# Mutating a minibinder against TerB

The target is tellurite resistance protein TerB.

Target sequence: MERLKRLAKGALSQSELEVIKRVFDLATTQSWFDDAEYSREGFAVALIDLFRCGIVNPTQLEKIALFWALSDFSQTMSSTQRAKLRSLYGGCEIEREVSC

Starting binder: PPLPKLSIEEQARMSLSELVAIIEERMRARGLLTPAGVRRLAGLAVLARLDDASRSIDTAASYYLIYLERQRRRGADEVDQAEVERLAERARR

Computed backbone of the complex, before any changes:
Amino acid sequence: MERLKRLAKGALSQSELEVIKRVFDLATTQSWFDDAEYSREGFAVALIDLFRCGIVNPTQLEKIALFWALSDFSQTMSSTQRAKLRSLYGGCEIEREVSC
Amino acid sequence: PPLPKLSIEEQARMSLSELVAIIEERMRARGLLTPAGVRRLAGLAVLARLDDASRSIDTAASYYLIYLERQRRRGADEVDQAEVERLAERARR
């Protein structure tokens, strides 16, 4: 919370920071989120920027945040991380269906 | 100047692709689009389109990973919108 407050530079209320904190915690606790491959501080700044663009609905912000992290992470993923994500999201079964 | 703030209720009624388009427009207007940022927004737009079709975060992520693997195998570095739409149609089912 204190880190988010500093990154926001006083531009956001406590209730707004609490929404961002909840979204941050949801995204960064995903099993595929890898601190070694993706900066937590950079992600927090991105969430603040998204909120300042006007995305304030918590449910929609959660979706956007997860997809933002996944999109960003996918640009730098190792083959090991790609395999982990495929396993977690069951891509093998969907891939079989689509390949037909 | 930036677009007016949308209410929580208004955003709940918008598709994710519509919200992503607003994000891109506002980030561009604020001078926030780096080359890496443009690539990130392209991936976000694909994910949002898949979420619009499937209404499931997990399903959208699954199809996105299939899309990425296919693009990697083809050596493609641009968005293949036809492939995105084909996957989105399958994600509806």
């Amino acid at each position: 919370m204190e880190r988010l407050k500093r990154l926001a530079k006083g531009a956001l209320s406590q209730s707004e920071l609490e929404v961002i904190k909840r979204v941050f915690d949801l995204a960064t606790t995903q099993s595929w989120f890898d601190d070694a491959e993706y900066s937590r501080e950079g992600f927090a700044v991105a969430l603040i920027d998204l909120f300042r663009c006007g995305i304030v609905n918590p449910t929609q912000l959660e979706k956007i945040a997860l997809f933002w992290a996944l999109s960003d992470f996918s640009q730098t993923m190792s083959s090991t991380q790609r395999a982990k994500l495929r396993s977690l999201y069951g891509g093998c079964e969907i891939e079989r269906e689509v390949s037909c | 100047p930036p677009l007016p703030k949308l209410s929580i209720e208004e955003q709940a009624r918008m598709s994710l692709s519509e919200l992503v388009a607003i994000i891109e427009e506002r980030m561009r207007a604020r001078g926030l689009l780096t080359p890496a940022g443009v690539r990130r927004l392209a991936g976000l737009a694909v994910l949002a389109r898949l979420d619009d079709a499937s209404r499931s975060i997990d399903t959208a992520a699954s199809y996105y990973l299939i899309y990425l693997e296919r693009q990697r195998r083809r050596g493609a570095d641009e968005v293949d919108q036809a492939e995105v739409e084909r996957l989105a149609e399958r994600a509806r089912r």

All structures and effects on binding here are a model's predictions, not measurements.

## R30K

My guess is that R30K leaves predicted binding unchanged, so the starting binder remains the reference, the best design so far. On binder helix 2, R30 only grazes target D49, R52 and C53. Lysine keeps the positive charge and sits near target R52 at no apparent cost.

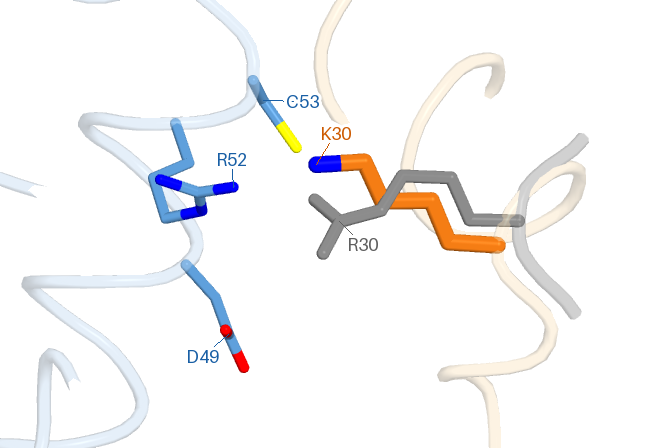
R30K beside target D49, R52 and C53, with the old side chain gray, the new one orange and target residues blue. Here and below, any dashes link polar atoms that lie close in one sampled model; a bond that most other predictions lack is treated as absent in the text.

## L47I/I57Y/A61W

There is reason to expect that L47I/I57Y/A61W weakens binding. Binder I47 keeps target F67 but loses L70, Y57 trades target K63 for Y89, and W61 adds target L70. The binder's M14 also loses its backbone hydrogen bond to target Q60. Two large new rings may shift the fit, but no single mutation can be blamed.

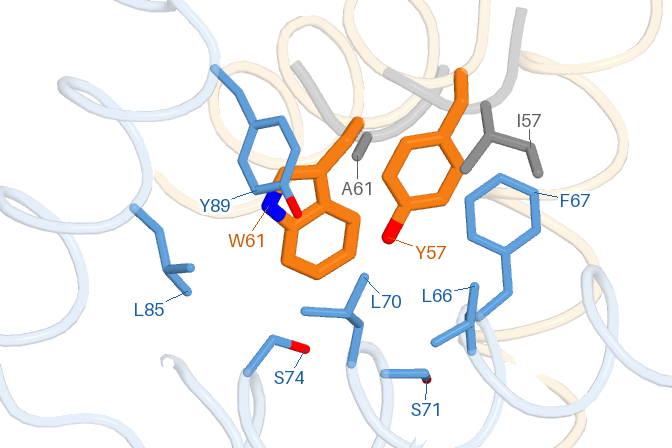
I57Y and A61W near target F67, L70 and Y89.

## L16K

The binder carrying L16K roughly matches the reference in predicted binding. Binder L16 rests against target K63, I64 and F67. Lysine gives up F67 and brings a like charge near K63, but a new hydrogen bond to target Q60 may compensate.

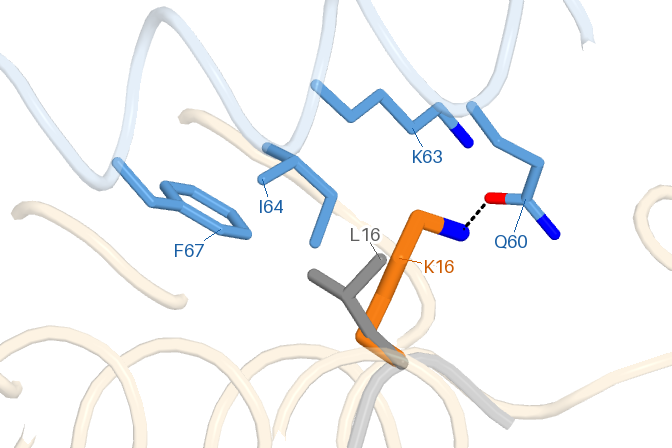
L16K among target Q60, K63, I64 and F67.

## Y63L/Y64V

Here is the prediction for Y63L/Y64V: binding is sharply down. On binder helix 4, Y63 covers target I94 and V98, while Y64 lies against target L70 and S71 and hydrogen-bonds to S74. Neither smaller replacement holds a steady contact. Lost aromatic packing is the likely cause, though the two positions cannot be separated.

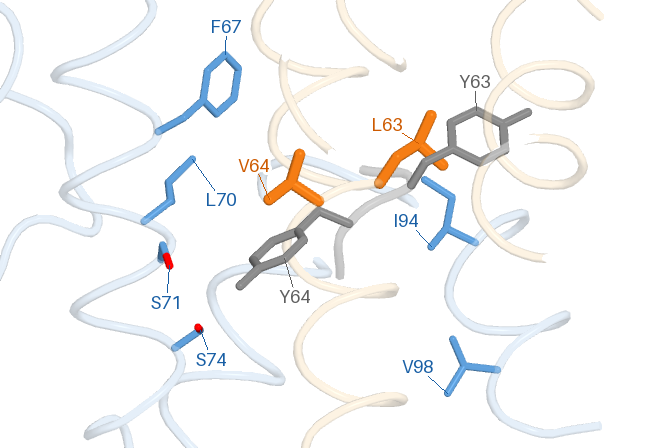
Y63L and Y64V near target L70, S71, S74, I94 and V98.

## D51Y/D58T

With D51Y/D58T, the binder is predicted to bind more avidly, and this mutant becomes the reference. Binder D51 forms a salt bridge with target K63 and touches F67, whereas tyrosine packs against both. A ring can lie along lysine's hydrocarbon stem, which may repay the lost charge pair. Binder T58 keeps target Y89, and binder L44 gains target I64. The two mutations share the credit.

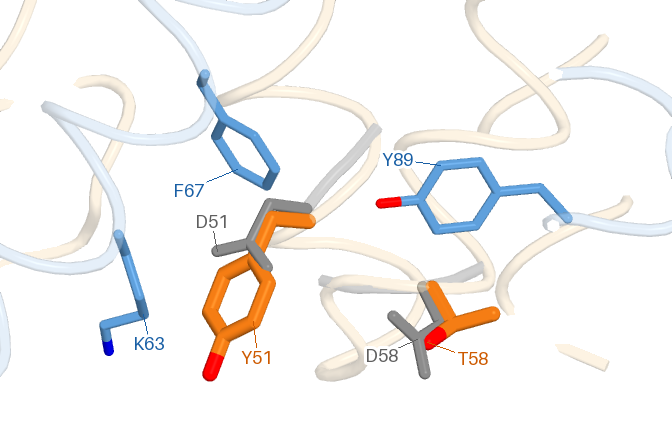
D51Y and D58T with target K63, F67 and Y89.

## M14Y/L44M/R70M

I'd call M14Y/L44M/R70M neutral for predicted binding. Binder position 14 bonds to target Q60 through its backbone, which tyrosine preserves, and position 70 only brushes target V98 either way. Binder M44 keeps target W68 but loses I64 and F67. The contacts do not explain why this costs so little.

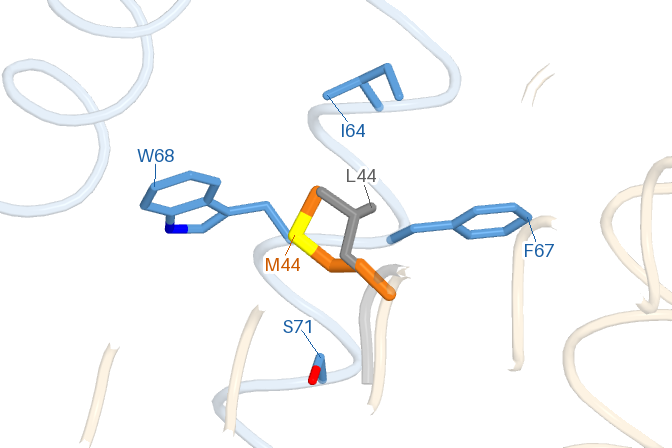
L44M beside target I64, F67 and W68.

## R40Q/A48L

My guess is that R40Q/A48L weakens modelled binding. Binder Q40 still lies against target W68 and D72, but exchanges the D72 salt bridge for a hydrogen bond to the W68 backbone. Binder L48 now presses on target F67, while binder L16, M27 and L44 each lose packing. The added bulk may displace its neighbors, although neither mutation is tested alone.

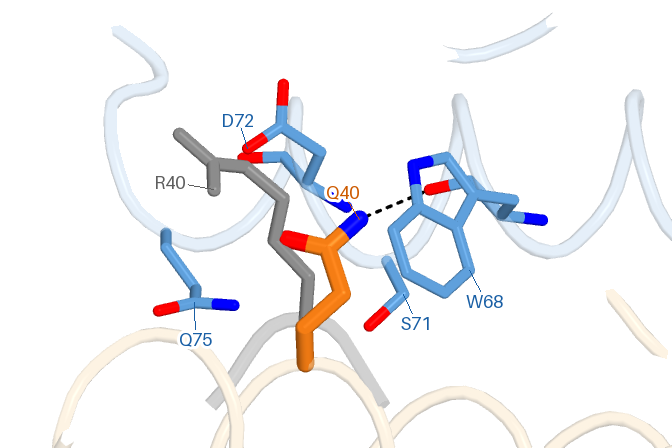
R40Q near target W68, S71, D72 and Q75.

## M27Y

There is reason to expect that M27Y strengthens binding, and it joins the reference. Tyrosine retains methionine's packing against target C53 and W68 and adds a hydrogen bond to D49. Binder R30 also gains a salt bridge to target D49, and binder R39 a hydrogen bond to target Q75. A ring with a polar tip seems to suit this nonpolar patch with its charged edge.

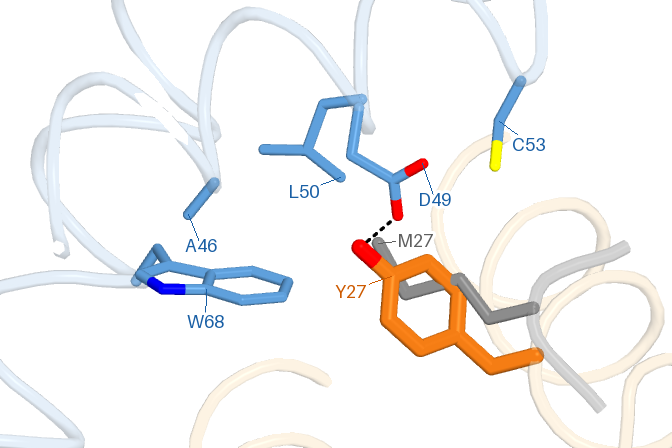
M27Y among target D49, L50, C53 and W68.

## I8L/T58S/L68A

Carrying I8L/T58S/L68A, the binder is predicted to perform about as well as the reference. Binder L8 keeps target V56 and N57, S58 keeps target Y89, and position 68 remains marginal to target S74. Packing gained elsewhere may offset the loss of binder Y27's hydrogen bond.

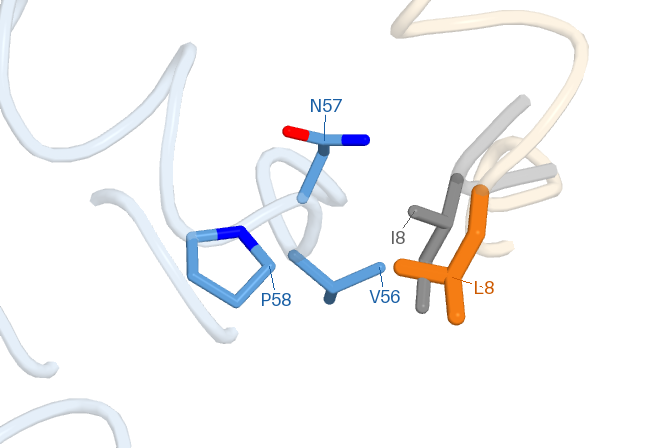
I8L beside target V56, N57 and P58.

## E69D

The call for E69D is that predicted binding is flat. Binder E69 has no steady partner here, whereas aspartate forms a salt bridge with target R82. That gain may be cancelled as binder R39 loses its hydrogen bond to target Q75 and binder I66 leaves target I94.

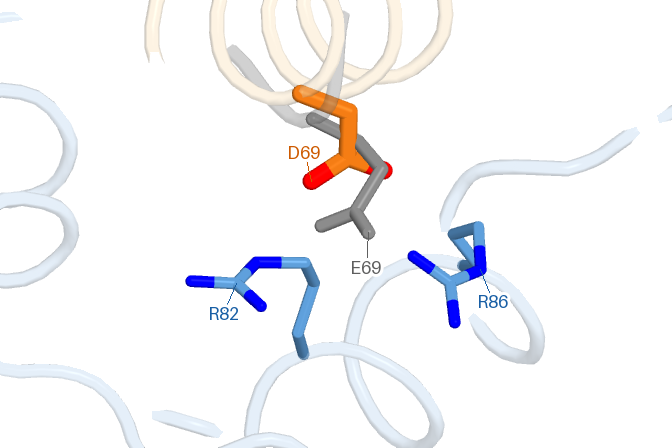
E69D near target R82 and R86.

## I57L/T58S

With I57L/T58S, the binder is expected to bind much as before. Binder L57 meets target K63 and F67 as isoleucine does, and S58 still meets target Y89. Neither contact appears to need the original branching.

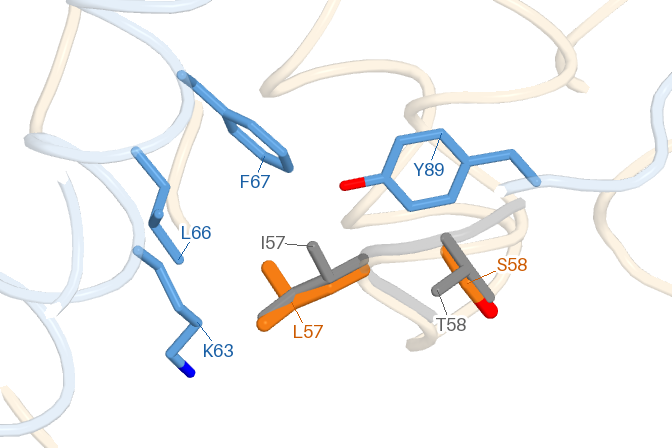
I57L and T58S with target K63, F67 and Y89.

## T58S/Y64F

I'd call T58S/Y64F neutral for computed binding. Binder S58 again keeps target Y89. Without a hydroxyl, F64 cannot hydrogen-bond to target S74, but it packs against L70, S71 and S74. Read beside Y63L/Y64V, this suggests that the ring matters more than the hydroxyl.

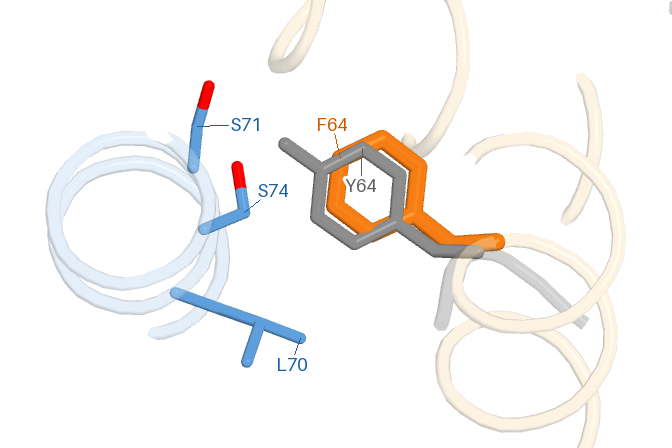
Y64F beside target L70, S71 and S74.

## R40M

My prediction is that R40M leaves binding unchanged. Methionine loses the salt bridge to target D72 but packs against W68, S71 and D72, and the backbone hydrogen bond to S71 survives. Arginine's long stem therefore seems more useful than its charge, and the lost salt bridge alone is unlikely to explain R40Q/A48L.

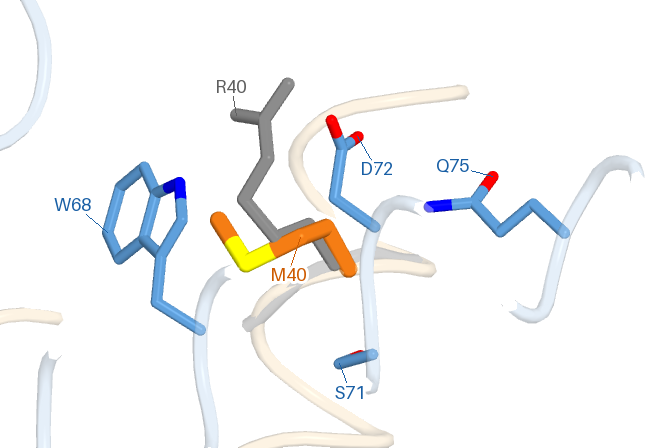
R40M near target W68, S71 and D72.

## L16R/A36K

There is reason to expect that L16R/A36K makes binding weaker. Binder R16 keeps leucine's partners and adds a hydrogen bond to target Q60, while position 36 hardly reaches target Q75 either way. However, binder L19, I23 and L44 all lose target I64. That combined loosening may be the cost. Since L16K is tolerated, positive charge at position 16 is an unlikely explanation by itself.

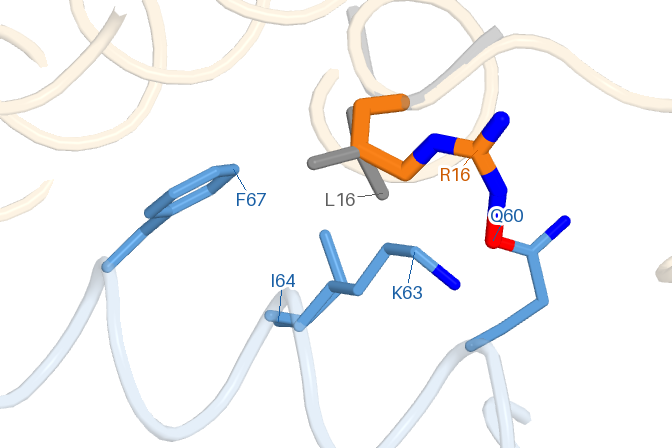
L16R among target Q60, K63, I64 and F67.

## I23E/L47K/A60G

The binder carrying I23E/L47K/A60G falls far below the reference in predicted binding. It cannot be placed reliably on the target, so its contacts are unknown. In the reference, binder I23 nestles against target L50, I55 and I64, and binder L47 against target F67 and L70. Burying charges there is probably costly, and glycine may also destabilize binder helix 4.

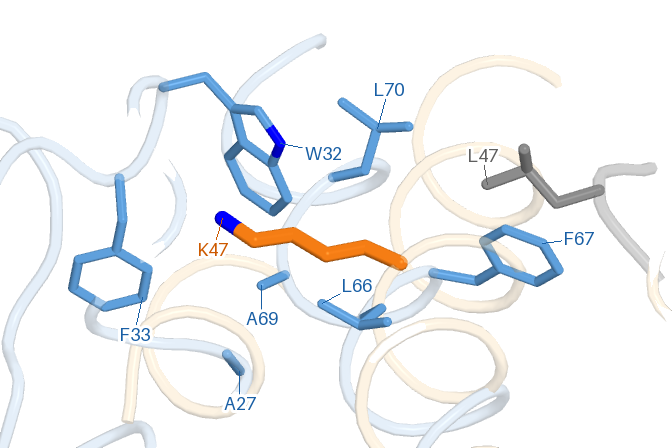
L47K laid onto the reference pose, near target L66, F67 and L70.

## T58D/A61I/S62A

Here is the prediction for T58D/A61I/S62A: binding is up, making this the reference. All three binder positions keep target Y89, with position 58 returning to its starting aspartate. Binder I61 also reaches target F67 and L70, plausibly filling nonpolar space that alanine leaves open. Binder I66, R72 and R90 gain packing too, and isoleucine's own share is not isolated.

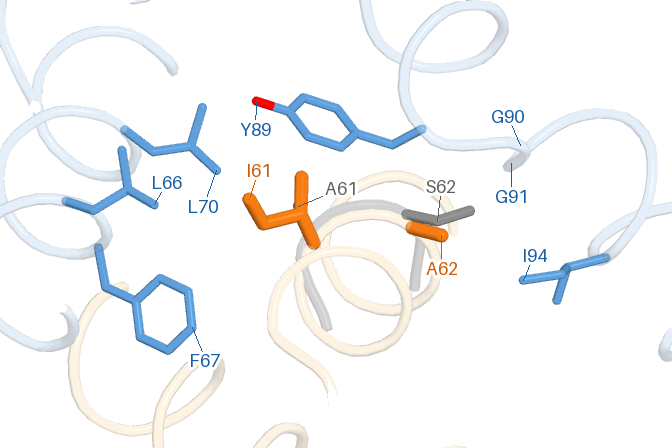
A61I and S62A near target F67, L70 and Y89.

## R90E

With R90E, the binder is predicted to hold the target about as before. On binder helix 5, R90 leans on target V98, which glutamate only skims. Tolerance of a reversed charge suggests that this contact is peripheral.

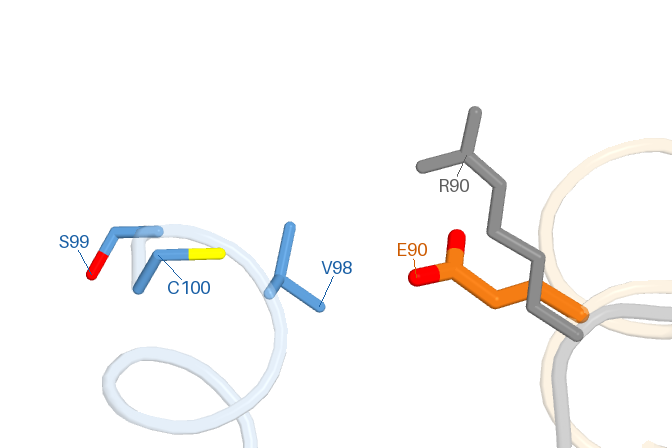
R90E beside target V98, S99 and C100.

## I23F/E69Y/R70V

I'd call I23F/E69Y/R70V a loss for predicted binding. Binder F23 gains target C53 and W68 but loses I64, and nearby binder Y27 loses its hydrogen bond to target D49. Binder Y69 gives up the salt bridges that E69 makes to target R82 and R86 in this reference, while V70 loses only glancing contacts. Crowding at position 23 and the lost charge pairs could both contribute.

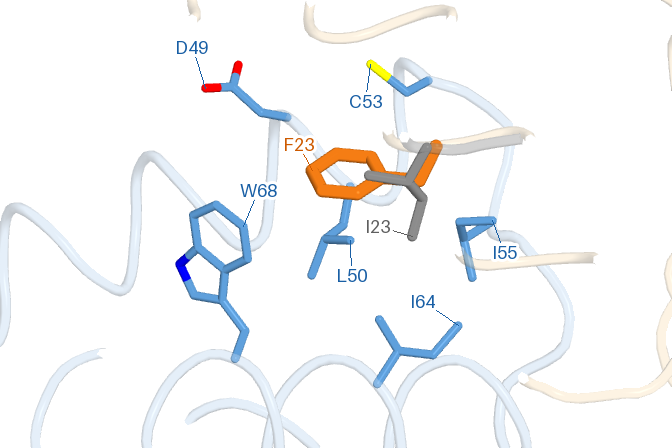
I23F among target L50, C53, I55, I64 and W68.

## A12M

My guess is that A12M leaves modelled binding unchanged, so the reference stands. On binder helix 1, A12 scarcely meets target N57 and Q60. Methionine reaches target T59, but the added contact apparently contributes little.

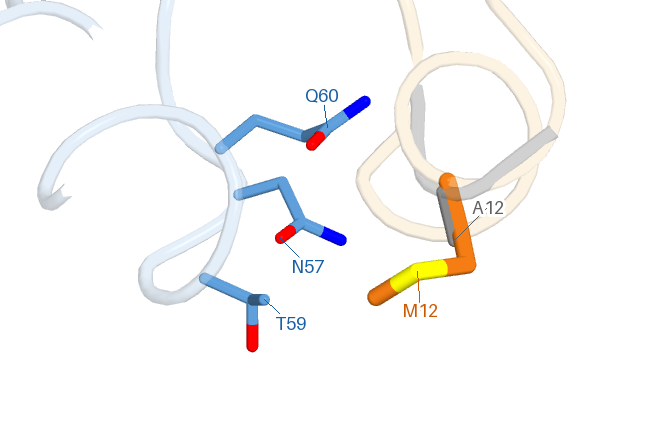
A12M near target N57, T59 and Q60.

## The final design and what TerB wants

The best design carries M27Y/D51Y/A61I/S62A and is predicted to bind far better than the start, with a confidently modelled interface.

Final binder: PPLPKLSIEEQARMSLSELVAIIEERYRARGLLTPAGVRRLAGLAVLARLYDASRSIDTAIAYYLIYLERQRRRGADEVDQAEVERLAERARR

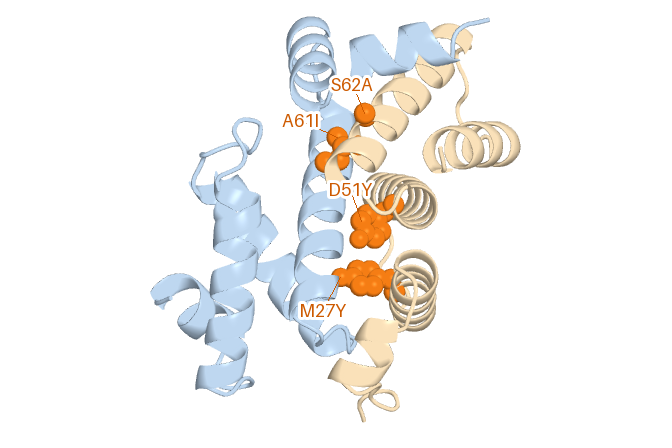
The final complex, with the target pale blue, the binder pale orange and side chains that differ from the start as orange spheres.

The predictions favor nonpolar packing across target I64, F67, W68, L70 and Y89, supplied by medium-sized aliphatic side chains at binder positions 23, 44, 47, 57 and 61. Around these, they favor tyrosines at binder 27 and 51, which combine packing with hydrogen bonds to target D49 and K63, and aromatic rings at binder 63 and 64. Binder Q11 hydrogen-bonds to the target loop from G54 to N57. Binder position 40 appears to need a long side chain more than a charge, and an acid at 69 complements target R82 and R86.

Binder positions 12, 58 and 90 look permissive. Judging from combined mutations, the predictions argue against charges at binder 23 and 47, smaller side chains at 63 and 64, extra bulk at 23 or 48, and large rings at both 57 and 61.